The starting design is a 78-residue minibinder that lays its first helix against a helix of its target, a Roadblock/LC7 domain-containing protein, and pairs its first strand with a target strand. Nothing here rests on measured binding; all structures and effects are predicted.

Target sequence: MFAETLKKVVDNVDGGIAAVIMGLDGIPVETYVRQQDRVDINTVAMEFSFILTQVRKAGDSLAVGNLEELVVKAQRLLLICRMISPQYFIAIAITSEGNFGKARFLARLATPSLVANL

Starting sequence: DKAAEILLQIAKRLEKFFDSFELHITFKNKSPRIYRIRVINPDKDEDGKPKYYTIKVTEYEDDNGDGRTYIYLKVNKQ

Structure prediction before any mutation:
């Protein structure tokens, strides 16, 4: 189940704020928020659904392969977007002091079960 | 080139949400490439003047021989 997977990823990372599974069409599949009022994960991820499409265009211009991951490092927030299929991604928000490596690792480990239910 | 234009447009969109940020993008390449780094908006000509955008593109192989391309973008607002 998507909700249980998102909860496990966010809750097991120091600094975890929220996560969402979303299509590149900007429609959320599932959302989990651990820390309210820190980020509107659905609004941010919706913007990133468009950005990921544009990143693919940049990749096409460079004749590179498939987009795997996009990370934004901002002053108070790290946002990790990982493609889980050609049409879906997971976005995870953590605090800037949070355990970035563990968040990336857990997102990667969750990908097979997420793909199986999409 | 076209990639630089697209990446700068992405940076400008993200400035609506973030004042200063880094963007880290990873692609899995289809074939091996010669390693090279490209700098698109170098820091030039402005003693003491800040630059707003830095873009670097790095190609590398991981331990399994799989090629990857890493794009780094930094936005510095001053």
């Amino acid at each position: 189940m998507f909700a249980e997977t998102l909860k496990k990823v966010v809750d097991n990372v120091d600094g975890g704020i929220a996560a969402v599974i979303m299509g590149l069409d900007g429609i959320p599949v599932e959302t989990y928020v651990r820390q309210q009022d820190r980020v509107d994960i659905n609004t941010v991820a919706m913007e990133f659904s468009f950005i990921l499409t544009q990143v693919r265009k940049a990749g096409d211009s460079l004749a590179v392969g498939n987009l795997e991951e996009l990370v934004v490092k901002a002053q108070r927030l790290l946002l990790i977007c990982r493609m889980i299929s050609p049409q879906y991604f997971i976005a995870i928000a953590i605090t800037s002091e949070g355990n970035f490596g563990k968040a990336r690792f857990l997102a990667r480990l969750a990908t097979p079960s997420l793909v199986a239910n999409l | 080139d076209k990639a630089a234009e697209i990446l700068l447009q992405i940076a400008k969109r993200l400035e609506k949400f973030f004042d200063s940020f880094e963007l880290h993008i990873t692609f899995k390449n289809k074939s091996p490439r010669i390693y090279r780094i490209r700098v698109i908006n170098p820091d030039k000509d402005e003693d003491g003047k800040p630059k707003y955008y830095t873009i670097k593109v790095t190609e590398y192989e991981d331990d399994n021989g799989d090629g990857r391309t890493y794009i780094y973008l930094k936005v510095n607002k001053q």

Binder residues Ile6, Leu7, Ile10 and Leu14 cover the target helix from Phe48 to Ala58. At one end of the interface, the binder's Phe18 and Phe21 meet target Val72 and Ala74; at the other, its Phe27 nestles among target Val55, Gly59 and Val64 to Leu67. Below, residues belong to the binder unless assigned to the target. Each mutant derives from, and is compared with, the incumbent, the best design so far.

## Mutant 1

The variant combining phenylalanine 21 to leucine, asparagine 29 to methionine and arginine 38 to methionine should bind far less tightly than the starting design. Leu21 loses the ring's packing against target Val72 and Ala74, a plausible cost, since the other two positions scarcely reach the target.

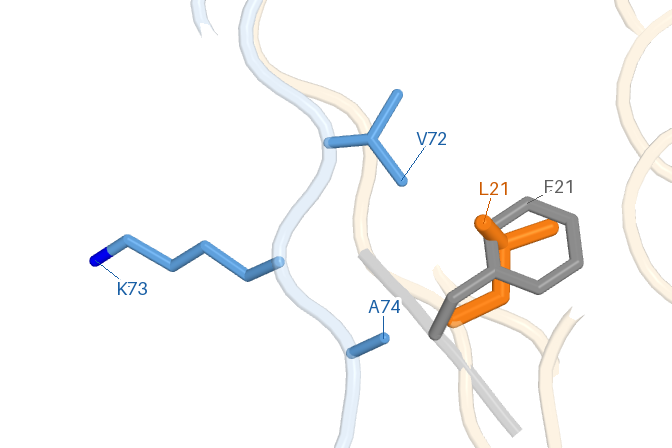
Phenylalanine 21 to leucine (old side chain gray, new orange) beside target Val72, Lys73 and Ala74 (blue). Throughout, dashed lines are the polar contacts of just the one model drawn; the text follows the consensus of the predictions, so the two can differ.

## Mutant 2

If phenylalanine 21 to asparagine is introduced, the predicted verdict is severe impairment. The small polar amide only grazes target Lys73, and Phe18 also leaves target Val72. In this background, the ring apparently holds a hydrophobic cluster together.

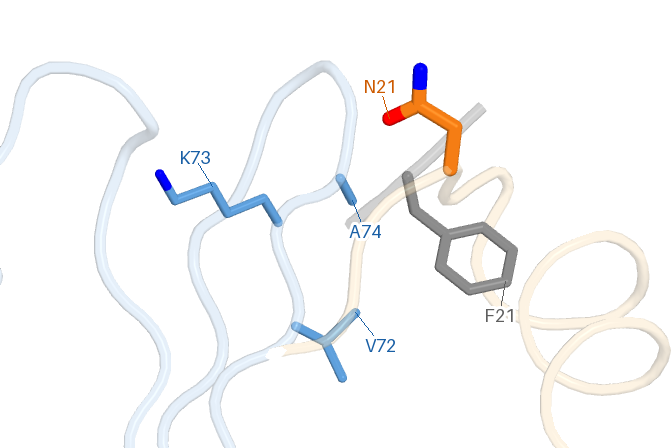
Phenylalanine 21 to asparagine, with target Val72, Lys73 and Ala74.

## Mutant 3

With phenylalanine 18 to methionine, phenylalanine 21 to histidine and phenylalanine 27 to isoleucine, the modelled interaction suffers greatly. No reliable placement emerges, perhaps because both ends of the interface lose hydrophobic rings at once.

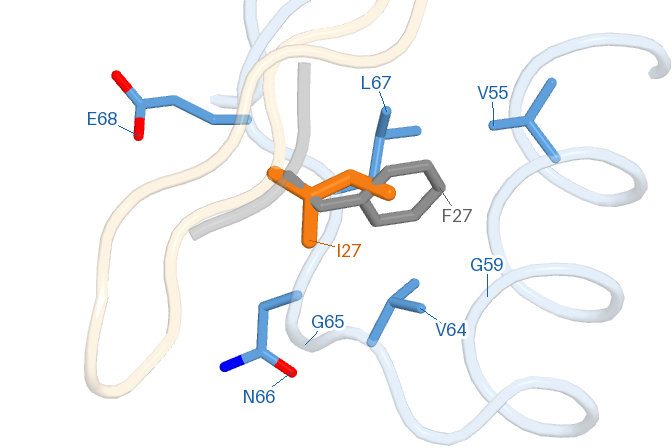
Phenylalanine 27 to isoleucine, with target Val55, Gly59 and Val64 to Glu68.

## Mutant 4

Introduced together, leucine 7 to arginine, phenylalanine 17 to tyrosine, phenylalanine 21 to glutamate and asparagine 29 to arginine give a badly compromised predicted affinity. The binding geometry is uncertain, but charges replace side chains that cover target Ala58, Val72 and Ala74, and burying charge is generally costly.

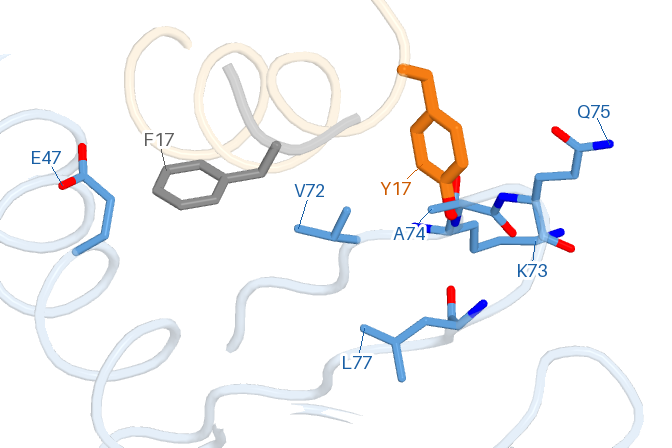
Phenylalanine 17 to tyrosine, overlaid on the earlier pose, with target Glu47 and Val72 to Gln75.

## Mutant 5

The variant with phenylalanine 18 to valine, glutamate 22 to arginine and lysine 28 to histidine should bind much more weakly. It cannot be placed dependably. Valine may underfill the ring's site, and Arg22 may repel target Lys73.

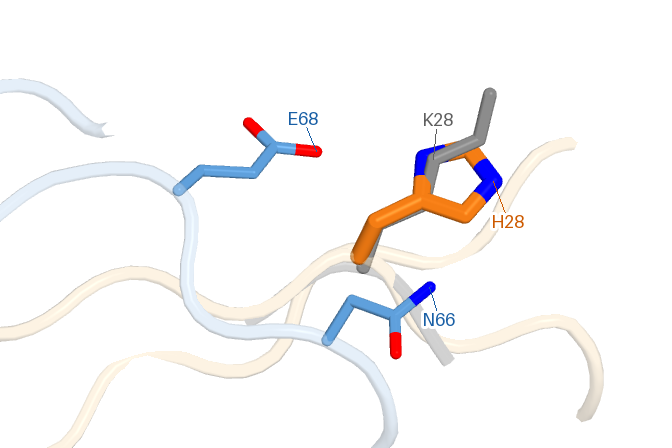
Lysine 28 to histidine, with target Asn66 and Glu68.

## Mutant 6

For lysine 2 to leucine, the computed verdict is improvement, and this mutant becomes the incumbent. Both side chains merely brush target Ser61, so the contacts do not explain the gain.

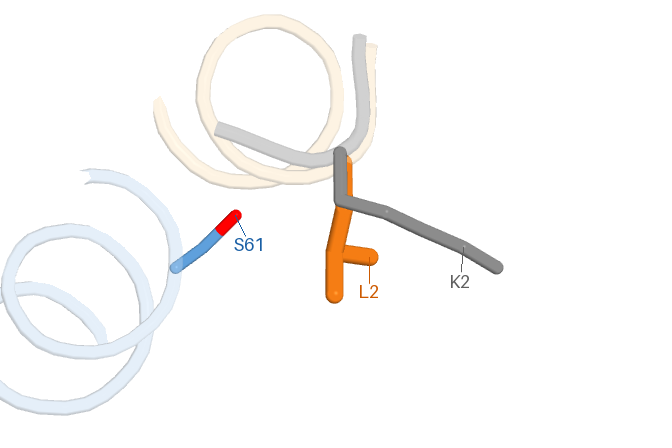
Lysine 2 to leucine, with target Ser61.

## Mutant 7

After isoleucine 6 to tyrosine, glutamate 22 to leucine and threonine 69 to methionine, the predicted interaction suffers heavily. Tyr6 loses contact with target Gln54, while Met69 stays on target Val64. Leu22 keeps the backbone hydrogen bond to target Lys73 but offers no complementary charge, which may contribute.

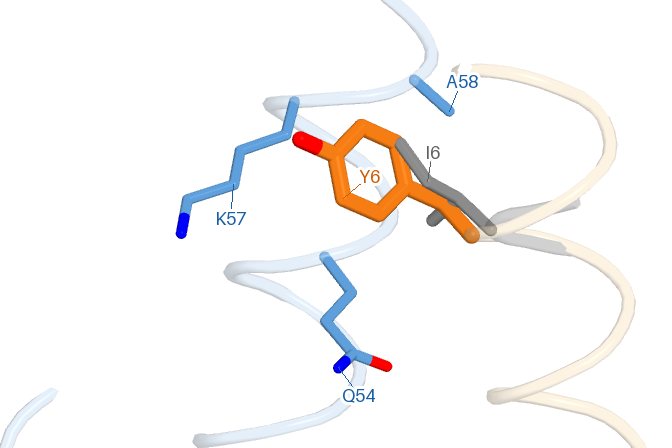
Isoleucine 6 to tyrosine, with target Gln54, Lys57 and Ala58.

## Mutant 8

Together, phenylalanine 18 to isoleucine, phenylalanine 21 to glutamate, glutamate 22 to glutamine and leucine 23 to asparagine give a sharply reduced expected affinity. No trustworthy complex results, possibly because target Leu70, Val72 and Ala74 lose hydrophobic cover.

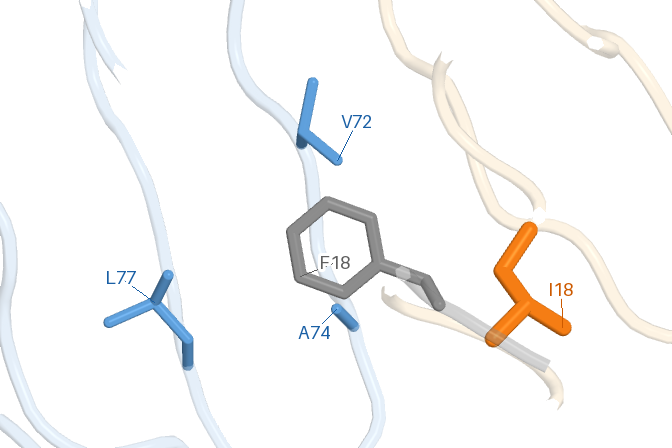
Phenylalanine 18 to isoleucine, with target Val72, Ala74 and Leu77.

## Mutant 9

A binder carrying leucine 7 to isoleucine, phenylalanine 18 to leucine, leucine 23 to lysine and isoleucine 25 to tryptophan is expected to bind far less tightly. Its position is unresolved. Lysine may suit target Leu70 poorly, and tryptophan may crowd target Val55.

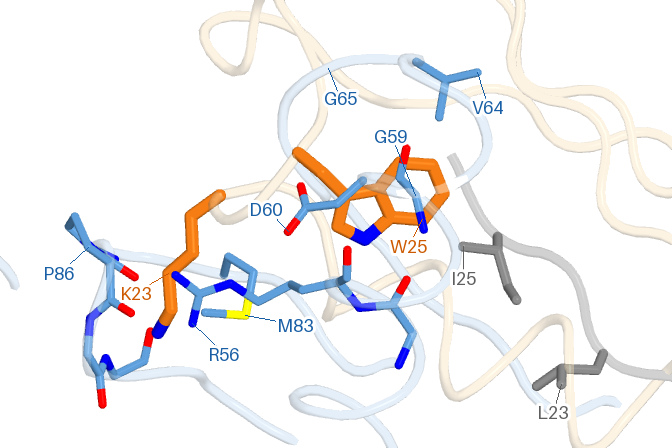
Isoleucine 25 to tryptophan and leucine 23 to lysine, overlaid on the earlier pose, with target residues including Val55, Gly59 and Val64.

## Mutant 10

If isoleucine 10 to valine, phenylalanine 18 to tyrosine, phenylalanine 21 to lysine and threonine 26 to isoleucine are introduced, the predicted verdict is impairment. Tyr18 shifts to target Phe48, Lys21 forms a backbone hydrogen bond with target Lys73, and Ile26 leans on target Glu69. The shorter Val10, however, hardly reaches target Ile51, Gln54 and Val55, which may outweigh these contacts.

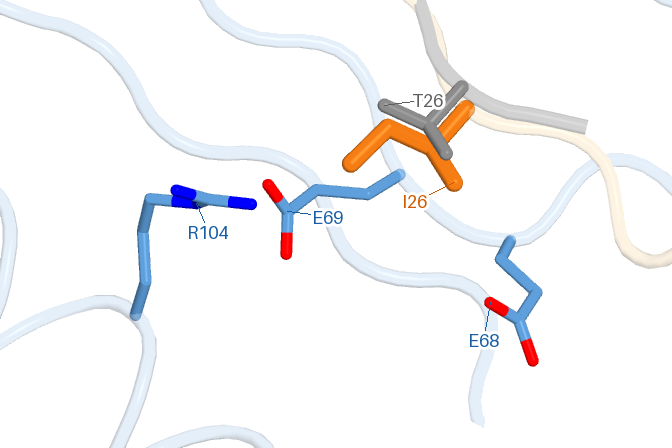
Threonine 26 to isoleucine, with target Glu68, Glu69 and Arg104.

## Mutant 11

With phenylalanine 18 to tyrosine, aspartate 19 to glycine, threonine 26 to isoleucine and aspartate 63 to glutamate, the modelled interaction benefits, and all four join Leu2 in the incumbent. Tyr18 trades target Val72 and Leu77 for target Phe48, perhaps a favorable aromatic pairing. Ile26, well suited to strands, keeps the backbone bonds to target Glu68 and Glu69. Neither loop mutation makes lasting contact, and no single change can be credited.

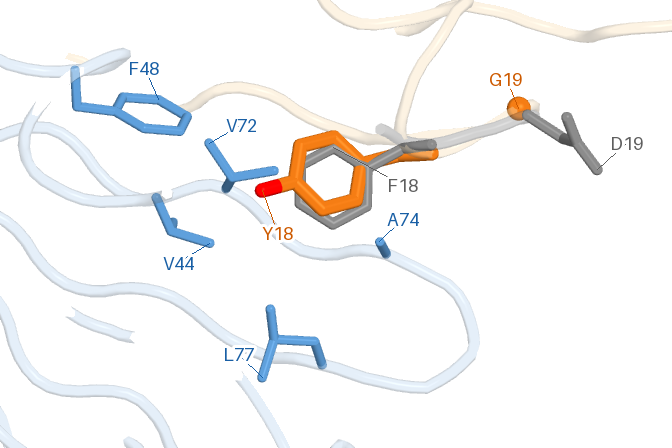
Phenylalanine 18 to tyrosine and aspartate 19 to glycine, with target Val44, Phe48, Val72, Ala74 and Leu77.

## Mutant 12

Introduced alone, arginine 33 to proline leaves predicted affinity about the same. Hydrogen bonds from Arg33 and Asn29 to the backbone of target Ala63 and Val64 disappear, suggesting that they add little. The incumbent stays.

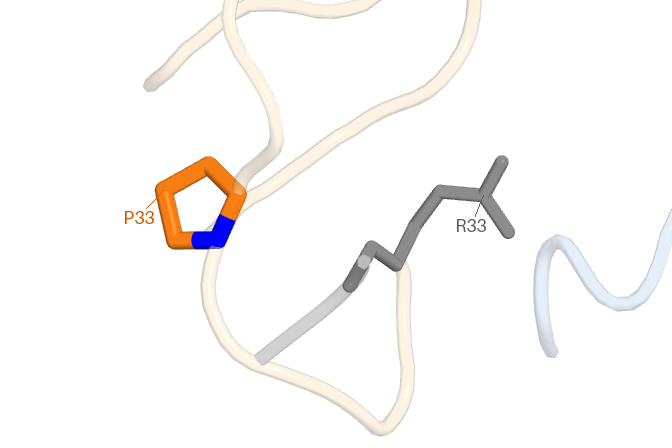
Arginine 33 to proline, with the old binder overlaid on the new pose and no target residue near enough to draw.

## Mutant 13

The variant with glutamate 22 to leucine, histidine 24 to phenylalanine, phenylalanine 27 to leucine and asparagine 29 to leucine is predicted to bind far less tightly. No credible arrangement emerges. Like mutant 3, it loses the ring at 27, and like mutant 7, the charge at 22; either may matter.

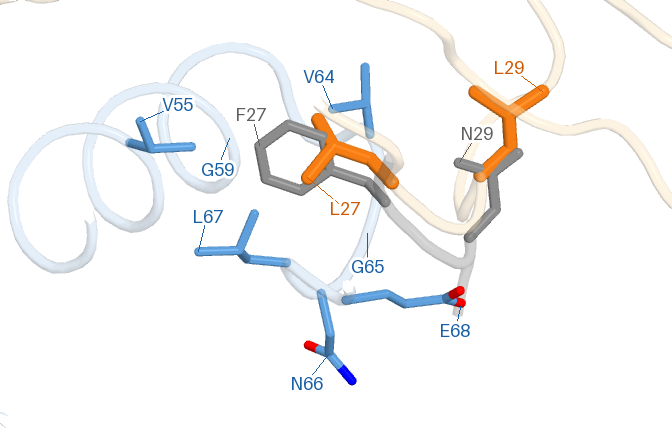
Phenylalanine 27 to leucine and asparagine 29 to leucine, with target Val55, Gly59 and Val64 to Glu68.

## Mutant 14

For alanine 4 to valine, phenylalanine 17 to aspartate and histidine 24 to isoleucine, the computed verdict is essentially no change, and none is kept. Asp17 brings a like charge near target Glu47, while Val4 stays off the interface. Ile24 leaves target Lys73 but preserves the backbone bond to target Val71, which may explain the tolerance there.

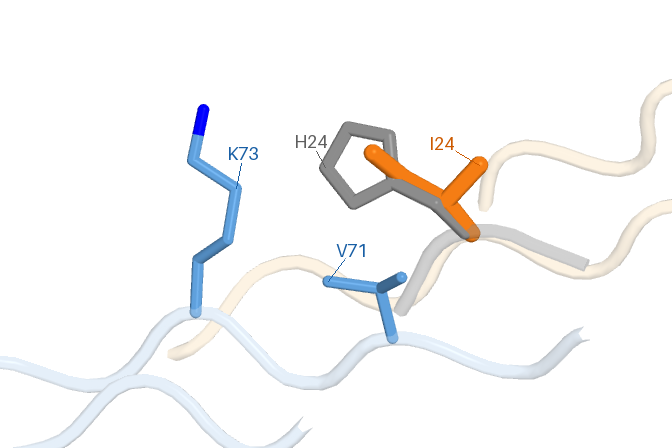
Histidine 24 to isoleucine, with target Val71 and Lys73.

## Mutant 15

After tyrosine 18 to methionine, serine 20 to lysine, histidine 24 to methionine and lysine 28 to histidine, the predicted interaction is largely unaffected, and the incumbent stands. Met18 covers target Phe48, Val72 and Ala74, apparently standing in for the ring, while positions 24 and 28 retain their backbone bonds.

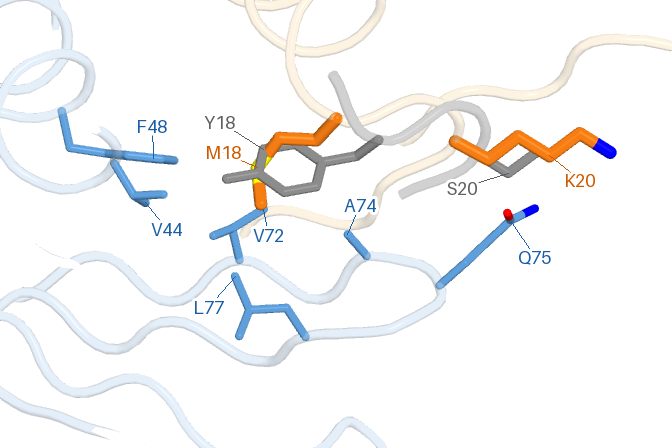
Tyrosine 18 to methionine and serine 20 to lysine, with target residues including Phe48, Val72, Ala74 and Gln75.

## Mutant 16

Together, phenylalanine 21 to methionine, phenylalanine 27 to tyrosine and arginine 33 to valine give a roughly conserved predicted affinity and are not retained. Met21 still covers target Val72 and Ala74. Tyr27 keeps the ring's contacts and adds hydrogen bonds to the backbone of target Val55 and Gly59, so the site seems to accommodate a hydroxyl.

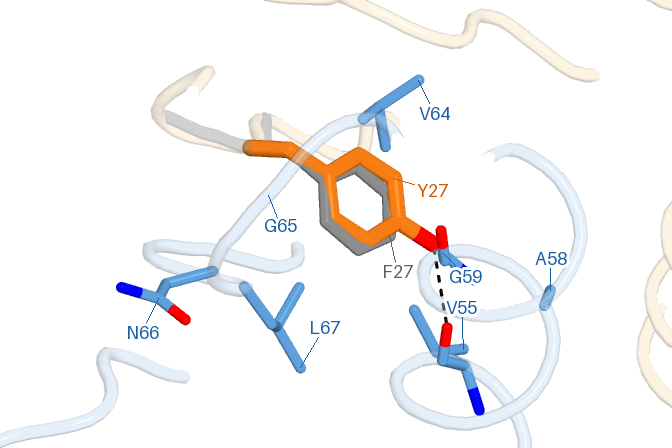
Phenylalanine 27 to tyrosine, with target Val55, Ala58, Gly59 and Val64 to Leu67.

## Mutant 17

The isoleucine 6 to glutamine variant is expected to bind about as well as the incumbent, which remains. Gln6 gives up packing against target Gln54 and Lys57 but hydrogen-bonds to target Ser61, plausibly an even exchange.

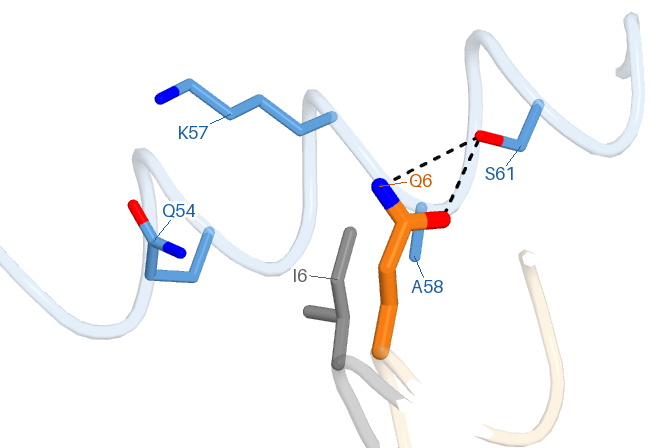
Isoleucine 6 to glutamine, with target Gln54, Lys57, Ala58 and Ser61.

## Mutant 18

If phenylalanine 17 to aspartate, histidine 24 to isoleucine and valine 57 to isoleucine are introduced, the predicted verdict is impairment. Asp17 again approaches target Glu47, and Ile57 only skims target Leu62. Repulsion may contribute, but mutant 14 tolerates the first two mutations, and the contacts do not clearly explain the difference.

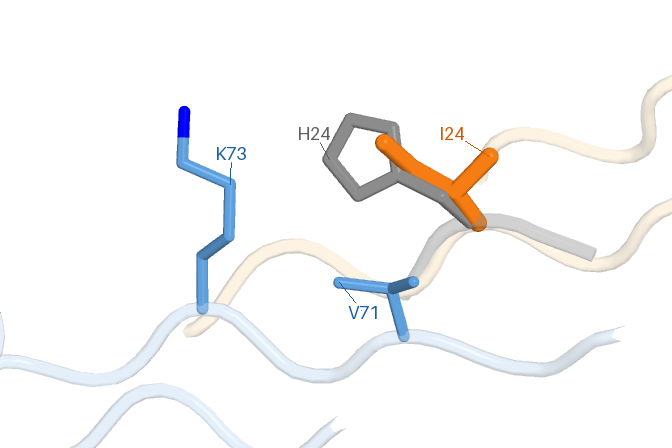
Histidine 24 to isoleucine, with target Val71 and Lys73.

## Mutant 19

With phenylalanine 21 to lysine, serine 31 to leucine and isoleucine 37 to arginine, the modelled interaction benefits, and all three are kept. Unlike Ile37, Arg37 engages the target, bonding to the backbone of its Ser61 and Leu62 and resting against the latter. Leu31 makes no persistent contact. Lys21 relinquishes the ring's packing, but Leu14 now reaches target Val72, while Tyr18 and Ser20 bond to the backbone of target Gln75 and Lys73, respectively. These gains may compensate for the missing ring.

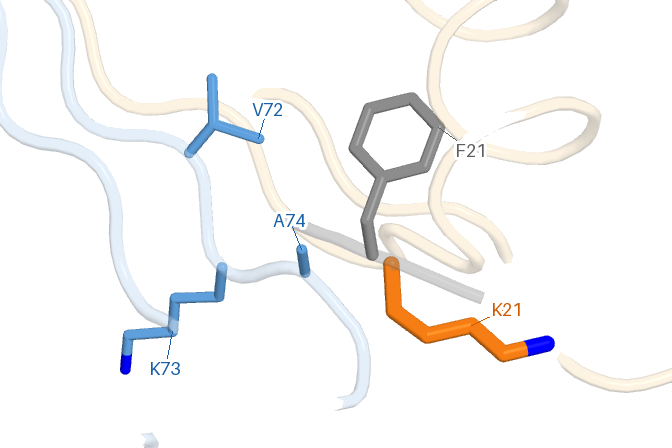
Phenylalanine 21 to lysine, with target Val72, Lys73 and Ala74.

## The resulting design

Mutant 19 is the best design overall and is predicted to bind far better than the start. It carries Leu2, Tyr18, Gly19, Lys21, Ile26, Leu31, Arg37 and Glu63, and its interface is modelled with confidence.

Final sequence: DLAAEILLQIAKRLEKFYGSKELHIIFKNKLPRIYRRRVINPDKDEDGKPKYYTIKVTEYEDENGDGRTYIYLKVNKQ

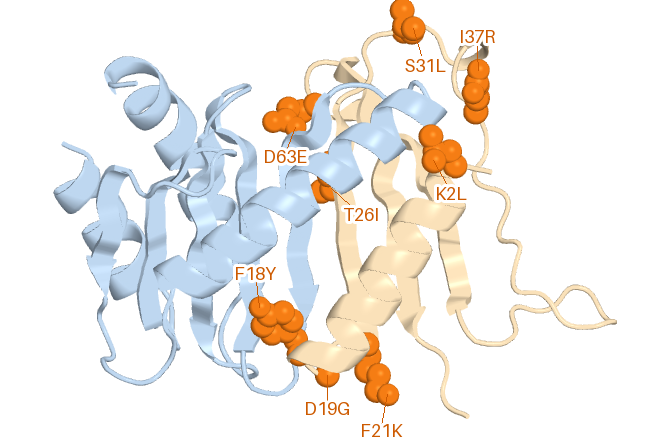
The final complex, with the target pale blue, the binder pale orange and side chains that differ from the start as orange spheres.

## What the target wants

The predictions favor a helix presenting hydrophobic side chains at 7, 10 and 14 to target Phe48, Ile51, Val55 and Ala58, with tyrosine or methionine at 18. Beside it, a strand pairs with the target through the backbone of 22, 24, 26 and 28, and supplies an aromatic ring at 27. The best design also has Arg37 against target Ser61 and Leu62, and salt bridges from Glu22, Glu63 and Arg68 to target Lys73, Arg108 and Glu68, respectively. Positions 6, 24 and 33 allow some variation.

Position 21 depends on context: asparagine alone is strongly disfavored in the starting design, yet lysine is accommodated where other contacts form. The predictions also discourage aliphatic residues at 27, loss of the acid at 22, polar residues at 23 and a shorter side chain at 10, although each of these warnings rests on mutants with several changes.